Biochemist: The target is a bacterial nuclease: MIEQMTFFYSFFTDSKTLIFIVFLFVAFQTSARSDLVDIRVIDGDTVSGTHFGKVIKIRLAEIDAPEMKQNFGIQSKKCLKKIIGNSNSPIIFKLKEKDRYQRSVGWLFSEGKNLNKEMILQGCAWVYDRYAEDQSFFEAQDFAKKNKLGLWKTEDPIKPWIWRRKN

The starting minibinder is: DELEETKLVIKILSEAIPSAAATIAELTKFVKKMGDDDKEMKKQIQQMIKALKLGKKFFEQAKKFWLKKLKKLQ

Computed backbone of the complex, before any changes:
């Protein structure tokens, strides 16, 4: 008992020990970030990043990007890289669900802007949704089509889910 | 110099305590906005909050000791 009280007392009565403990605490506090960091773009609808100190793979909800071997596939990847790279604010991940491969499916936000929808608005991905509830994604796609942005510069671009069936 | 060392420790603790409080508040809000979709992550974040609260409490106790020491040196 006396040794334990003396030992505990030295933890915050010794300046060097206390400063070291504060340093370790700050390092722990840094790993408790809620934003997505160390983001790597894998393709036009898939990224990896660190979330609460764990590396996760994210599939962007409600969009389907051209496959890497498909026409515009590389450009779609570069588009996502540019959208993420132009964000000077923290990127927030919102989980929708886990898919059958245990990937996190969801949305990326920066300053309240939905980056999944930004991919659609710039003509860098298709709306992939049987869910009629999110009309703003269809409106963004119509805008990109009307203005011949990105993949819409090509006459009759092939839907990625159709391309996957044939290749 | 013991006086300057004591002032440095108090300054460090005075910065660490509100920083910890801010992180606790941010994570608490994040947990409240979480649905039931990821119970394991919610549990992990709640454990982080608990650890941050314990550390903050330790720093508050340490600050009290060092403030008493400062008064004796002056």
């Amino acid at each position: 008992m006396i040794e334990q009280m003396t030992f505990f007392y030295s933890f915050f009565t010794d300046s060097k020990t206390l400063i070291f403990i504060v340093f370790l605490f700050v390092a722990f506090q840094t790993s408790a970030r809620s934003d997505l960091v160390d983001i790597r773009v894998i393709d036009g609808d898939t990224v990896s990043g660190t979330h609460f100190g764990k590396v996760i793979k994210i599939r962007l909800a409600e969009i389907d990007a051209p496959e890497m071997k498909q026409n515009f596939g590389i450009q779609s990847k570069k588009c996502l890289k540019k959208i993420i790279g132009n964000s000077n604010s923290p990127i927030i991940f919102k989980l929708k669900e886990k898919d059958r491969y245990q990937r996190s499916v969801g949305w990326l936000f920066s300053e309240g802007k939905n980056l999944n929808k930004e991919m659609i608005l710039q003509g860098c991905a298709w709306v992939y949704d049987r869910y009629a509830e999110d009309q703003s994604f269809f409106e963004a796609q119509d805008f990109a089509k009307k203005n011949k942005l990105g993949l819409w510069k090509t006459e009759d671009p092939i839907k990625p889910w159709i391309w996957r069936r044939k290749n | 110099d013991e006086l300057e060392e004591t002032k440095l420790v108090i300054k460090i603790l005075s910065e660490a305590i509100p920083s910890a409080a801010a992180t606790i508040a941010e994570l608490t809000k994040f947990v409240k906005k979480m649905g039931d979709d990821d119970k394991e992550m919610k549990k992990q974040i709640q454990q982080m909050i608990k650890a941050l609260k314990l550390g903050k409490k330790f720093f508050e106790q340490a600050k009290k000791f060092w403030l008493k020491k400062l008064k004796k040196l002056q």

Structural biologist: All structures and binding effects here are computed predictions, not measurements.

Biochemist: What does E5D+I12M+I45Y do?

Structural biologist: The binder's first-helix Glu5 hydrogen-bonds to target Ser15, Ile12 meets target Ile19 and Val22, and second-helix Ile45 meets target Phe52. Predicted binding is weaker. Met12 and Tyr45 keep those partners, but the shorter Asp5 loses its bond, a possible cause.

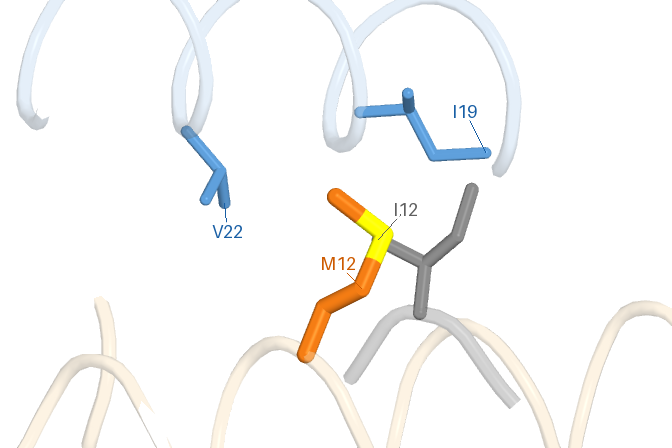
I12M beside target Ile19 and Val22, with the old side chain gray, the new orange and target residues blue. Only one of the repeated predictions is pictured each time, with dashes for its possible hydrogen bonds; the text goes by what most predictions agree on, which may be fewer bonds.

Biochemist: And V9I+D37H+K56L?

Structural biologist: First-helix Val9 contacts target Ser15; loop Asp37 and second-helix Lys56 graze target Leu95 and Phe25, respectively. Predicted binding is essentially unchanged, so the start remains the incumbent. Ile9 reaches target Ile19 and His37 bonds to target Lys96's backbone, perhaps offset by losses elsewhere.

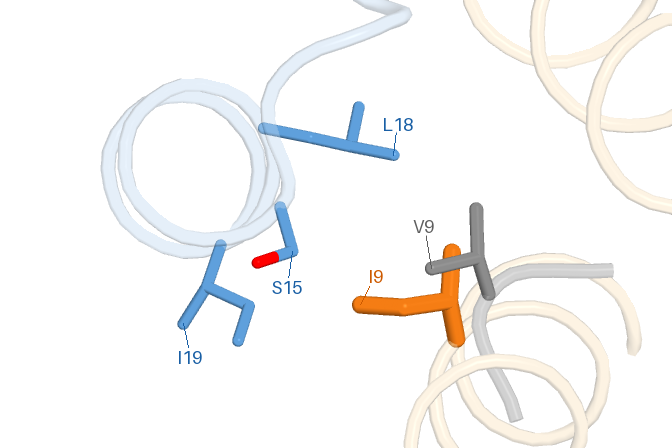
V9I with target Ser15, Leu18 and Ile19.

Biochemist: What about A20I+G55P+F58E?

Structural biologist: First-helix Ala20 rests on target Phe25, which second-helix Gly55 skims; Phe58 nestles among target Phe11, Phe12, Leu18 and Ile21. The predicted effect is strongly negative, with no reliable binding arrangement. Proline may disrupt the helix, and glutamate suits that oily patch poorly.

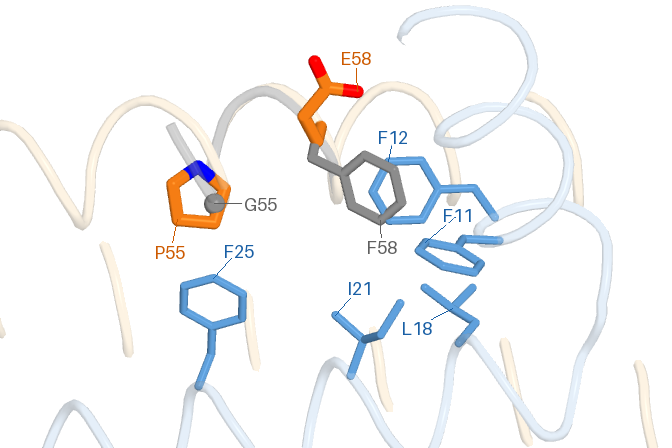
F58E+G55P with target Phe11, Phe12, Leu18, Ile21 and Phe25.

Biochemist: How does F30I+A62N fare?

Structural biologist: First-helix Phe30 lies against target Ser34 and Phe52, second-helix Ala62 against target Phe12 and Leu18. The pair is expected to hurt. Ile30 hardly reaches its partners and polar Asn62 loses Phe12, suggesting poorer packing at both sites.

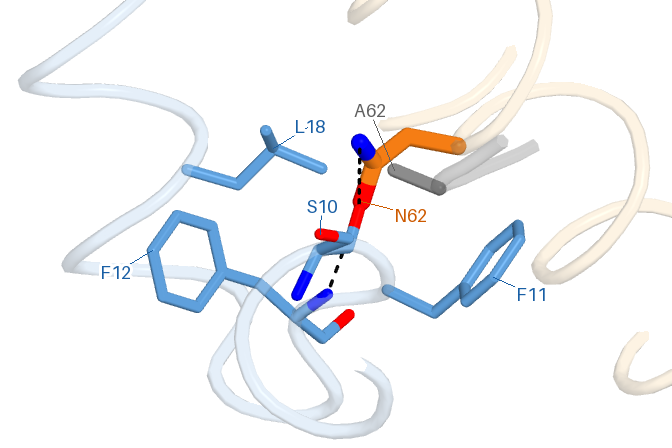
A62N near target Phe12 and Leu18.

Biochemist: And E5H+F59E?

Structural biologist: Binder Glu5 bonds to target Ser15, and second-helix Phe59 covers target Val22 and Phe25. This is predicted to destabilize the complex. His5 keeps the bond while Glu59 loses Val22, so charge on a hydrophobic surface is the likelier problem.

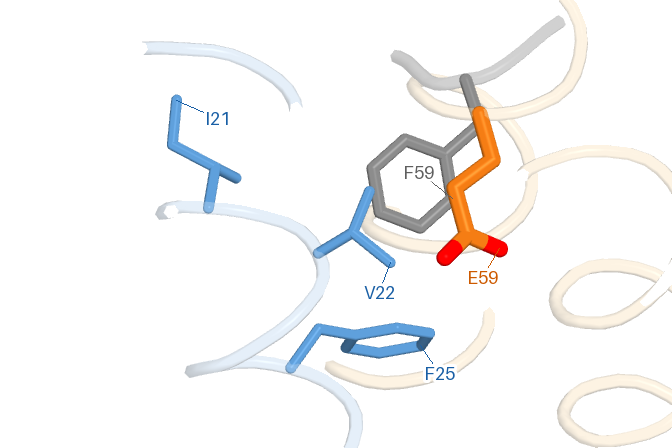
F59E beside target Ile21, Val22 and Phe25.

Biochemist: What happens with L52F+G55E+A62I?

Structural biologist: Along the second helix, Leu52 contacts target Phe25, Phe28 and Gln29, Gly55 skims Phe25, and Ala62 meets target Phe12 and Leu18. Predicted binding is much weaker, and the binder's placement is uncertain. The larger side chains may crowd this face.

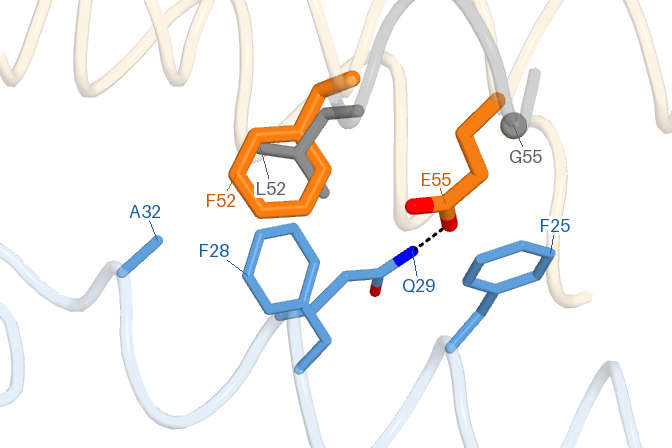
L52F+G55E with target Phe25, Phe28 and Gln29.

Biochemist: And L13F+A62L?

Structural biologist: First-helix Leu13 shares target Leu18 with Ala62, which also meets target Phe12. The mutant is expected to be a much weaker binder. Phe13 adds target Val22, but Leu62 scarcely contacts its partners, hinting that this position prefers something small.

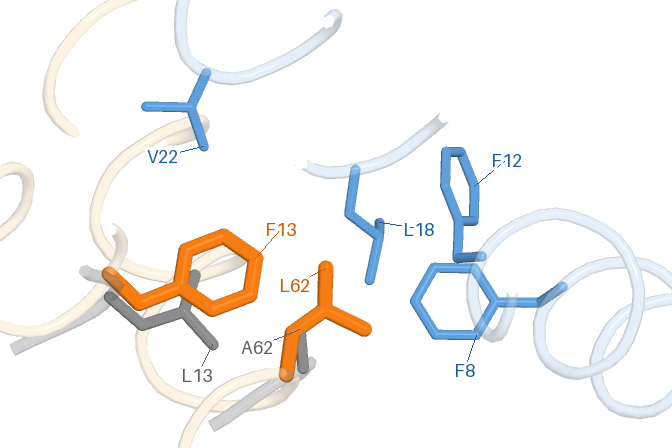
L13F+A62L near target Phe12, Leu18 and Val22.

Biochemist: What of L52M+F65M?

Structural biologist: Binder Leu52 meets target Phe25, Phe28 and Gln29; second-helix Phe65 meets target Tyr9, Phe12 and Thr13. The predicted effect is roughly neutral, and the incumbent stays. Of those contacts only Thr13 is lost, so flexible, nonpolar methionine seems an adequate substitute.

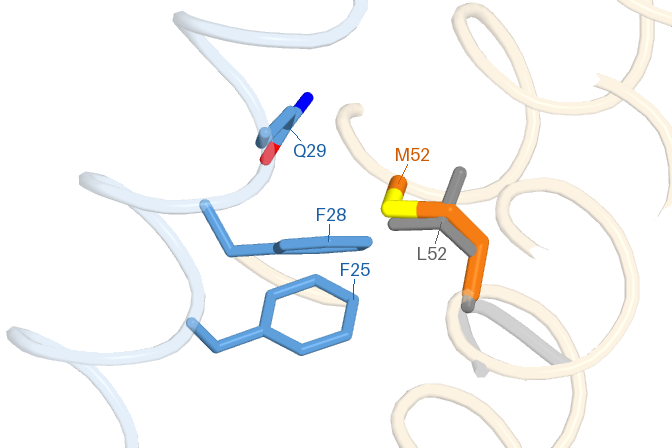
L52M against target Phe25, Phe28 and Gln29.

Biochemist: How about T23Q+D37K?

Structural biologist: First-helix Thr23 hydrogen-bonds to target Gln29, and loop Asp37 grazes target Leu95. The pair is predicted to stabilize the complex and carries forward. Gln23 keeps that bond and adds others to the backbone of target Gln29 and Ala32. Lys37 makes little contact, so glutamine's longer reach is a plausible explanation, though not isolated.

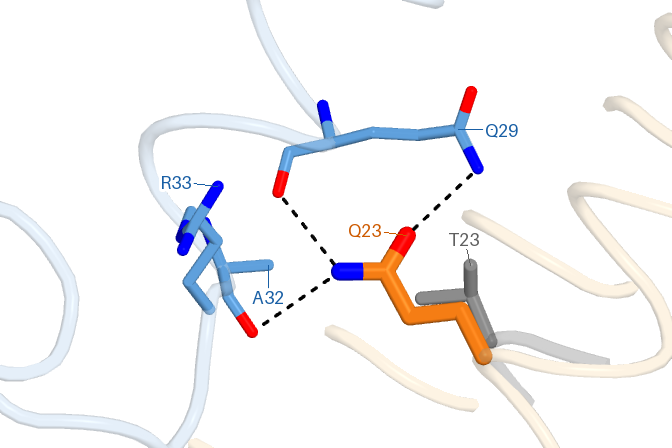
T23Q with target Gln29, Ala32 and Arg33.

Biochemist: And F30L+L52Y+F58S on that incumbent?

Structural biologist: Binder Phe30 contacts target Ser34 and Phe52, Leu52 meets target Phe25 and Phe28, and Phe58 occupies the patch around target Phe12. These replacements are expected to hurt badly. No dependable pose emerges; serine probably gives up hydrophobic packing, and tyrosine may be too bulky.

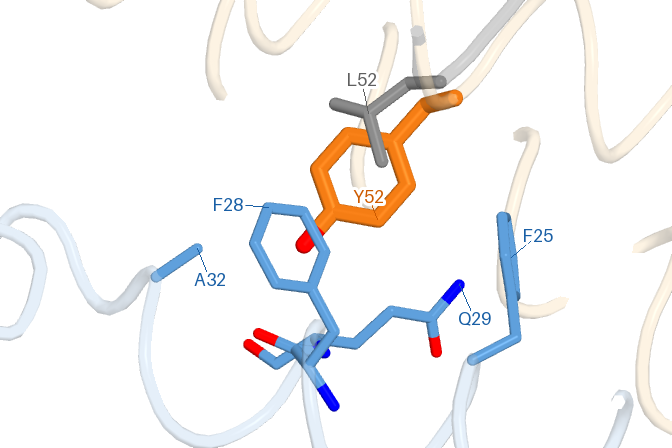
L52Y near target Phe25, Phe28 and Gln29.

Biochemist: What does F59W+W66I do?

Structural biologist: Binder Phe59 covers target Val22 and Phe25. Second-helix Trp66 bonds to target Phe12's backbone and lies against target Thr13, Ser15 and Leu18. Predicted binding is far weaker, with no trustworthy placement. Isoleucine lacks tryptophan's hydrogen-bond donor, and Trp59 may not fit.

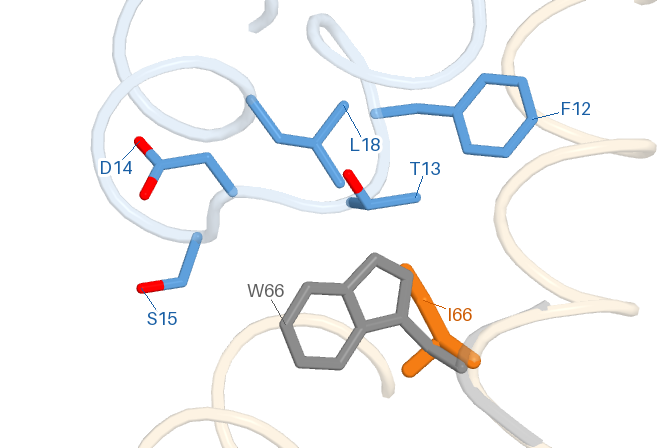
W66I laid onto the earlier design's pose, with target Phe12, Thr13, Ser15 and Leu18.

Biochemist: And S19L+F59V?

Structural biologist: First-helix Ser19 hydrogen-bonds to target Gln29, while Phe59 spans target Val22 and Phe25. The predicted effect is sharply negative. Leu19 cannot make that bond, binder Gln23 also loses Gln29, and Val59 misses Val22. Both polar and hydrophobic anchoring appear to suffer.

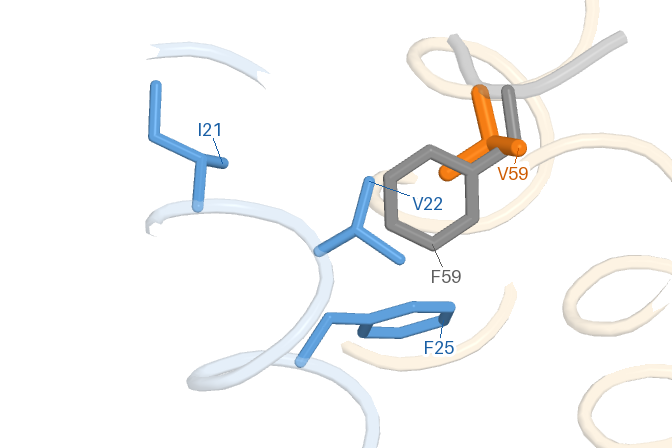
F59V beside target Ile21, Val22 and Phe25.

Biochemist: What about L27N+F30Y+A51V?

Structural biologist: First-helix Leu27 and Phe30 share target Phe52, Phe30 also meets target Ser34, and second-helix Ala51 touches target Phe28. Predicted binding is stronger, making this the incumbent. Asn27 bonds to target Ala32's backbone, Tyr30 bonds to target His51 and the Phe93 backbone, and Val51 retains Phe28. Adding hydrogen bonds while preserving the Phe52 packing may explain the joint gain.

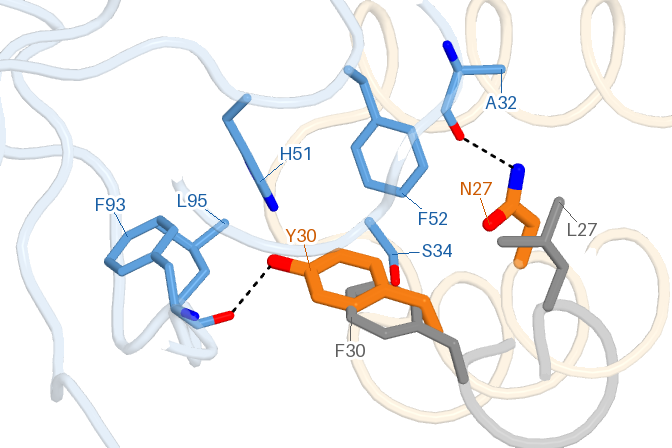
L27N+F30Y with target Ala32, His51, Phe52 and Phe93.

Biochemist: How does Q23A+Y30N compare?

Structural biologist: Binder Gln23 bonds to target Gln29 and Ala32, Tyr30 to target His51 and Phe93. This is predicted to destabilize the complex greatly. Those bonds vanish, and Asn30 instead engages target Ser34 and Ile92. The shorter side chains presumably cannot span the same gaps.

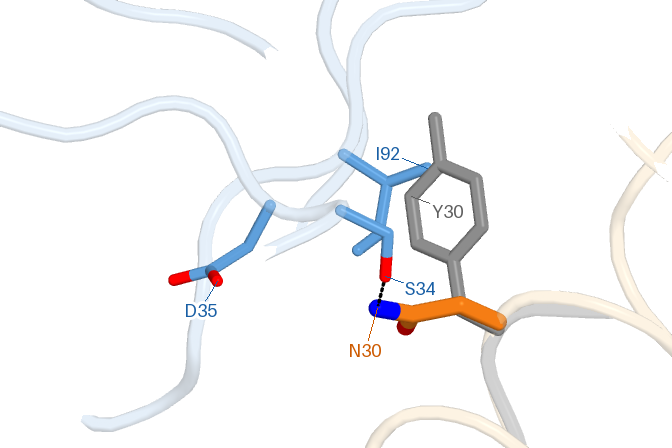
Y30N with the old binder laid onto the new pose, near target Ser34, Asp35 and Ile92.

Biochemist: And N27L+K37D?

Structural biologist: In the incumbent, Asn27 and Lys37 bond to the backbone of target Ala32 and Leu95, respectively. Restoring the starting residues is expected to hurt considerably. Leu27 keeps only its packing against target Phe52, and Asp37 has no lasting contact. The lost backbone bonds probably matter, though their contributions cannot be separated.

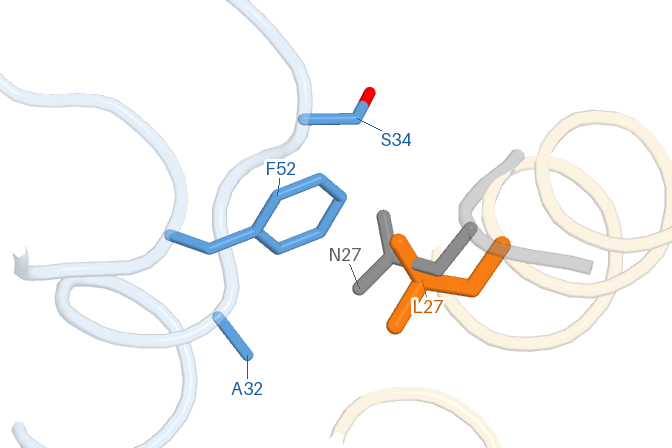
N27L beside target Ala32, Ser34 and Phe52.

Biochemist: What happens with E26W+F65Y?

Structural biologist: First-helix Glu26 brushes target Ser34, and Phe65 meets target Tyr9, Phe12 and Thr13. Predicted binding is much weaker. Trp26 bonds to Ser34 and contacts target Ile92, while Tyr65 keeps its partners. Binder Gln44 loses some interactions, but the contacts do not readily explain so large a drop.

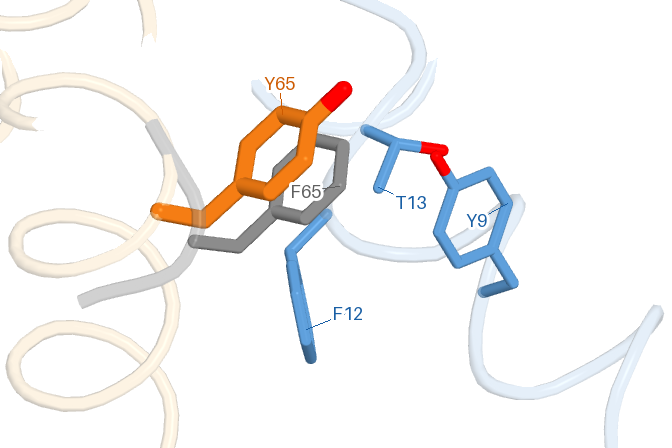
F65Y against target Tyr9, Phe12 and Thr13.

Biochemist: And Y30F+V51G?

Structural biologist: Binder Tyr30 bonds to target His51 and Phe93, and Val51 rests on target Phe28. The mutant is expected to be a weaker binder. Phe30 keeps the packing without the hydroxyl's bonds, while Gly51 hardly reaches the target and may loosen its helix. Either could be responsible.

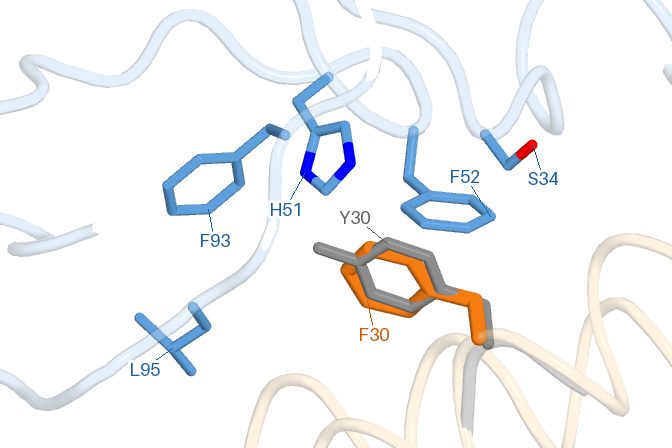
Y30F with target His51, Phe52 and Phe93.

Biochemist: What about Y30E+M41E?

Structural biologist: Tyr30 and second-helix Met41 both lie against target His51 and Phe52. The predicted effect is strongly negative. Glu30 retains only Phe52, Glu41 disengages, and binder Asp38 loses its salt bridge to target Lys98. Carboxylates probably suit this aromatic patch poorly.

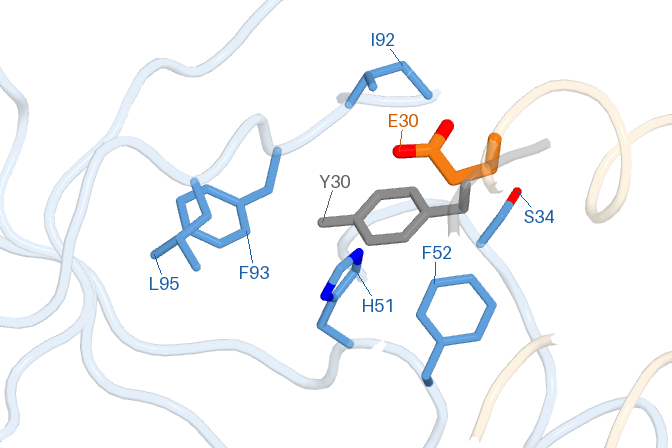
Y30E near target His51, Phe52 and Phe93.

Biochemist: Which design comes out best overall?

Structural biologist: The one carrying T23Q+L27N+F30Y+D37K+A51V. Its modelled interface is confident, and predicted binding is far stronger than at the start. Its sequence is: DELEETKLVIKILSEAIPSAAAQIAENTKYVKKMGDKDKEMKKQIQQMIKVLKLGKKFFEQAKKFWLKKLKKLQ

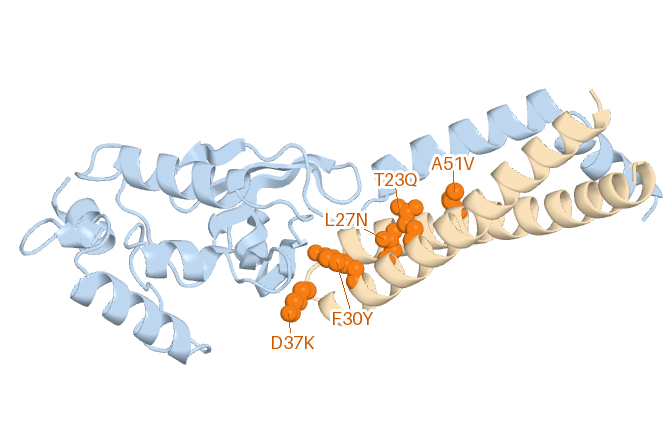
The whole final complex, target pale blue and binder pale orange, with side chains that differ from the start as orange spheres.

Biochemist: So what does this target want from a binder?

Structural biologist: The predictions favor a hydrophobic face against the target's helical stretch from Tyr9 to Phe28. On the binder, that means aromatic Phe58, Phe59 and Trp66, a small Ala62, and nonpolar residues at 51, 52 and 65, with methionine tolerated at the latter two.

They also favor hydrogen-bonding side chains long enough to reach the target's backbone: binder Gln23 and Asn27 around target Gln29 and Ala32, Tyr30 at target Phe93, and Lys37 at target Leu95. Binder Tyr30 and Met41 additionally cover target His51 and Phe52.

They disfavor mutants with glutamate at binder positions 30, 41, 58 or 59, larger residues at 55 or 62, aromatic rings at 52, or shortened side chains at 23 and 30. Because every replacement comes in combination, each of these preferences remains an inference.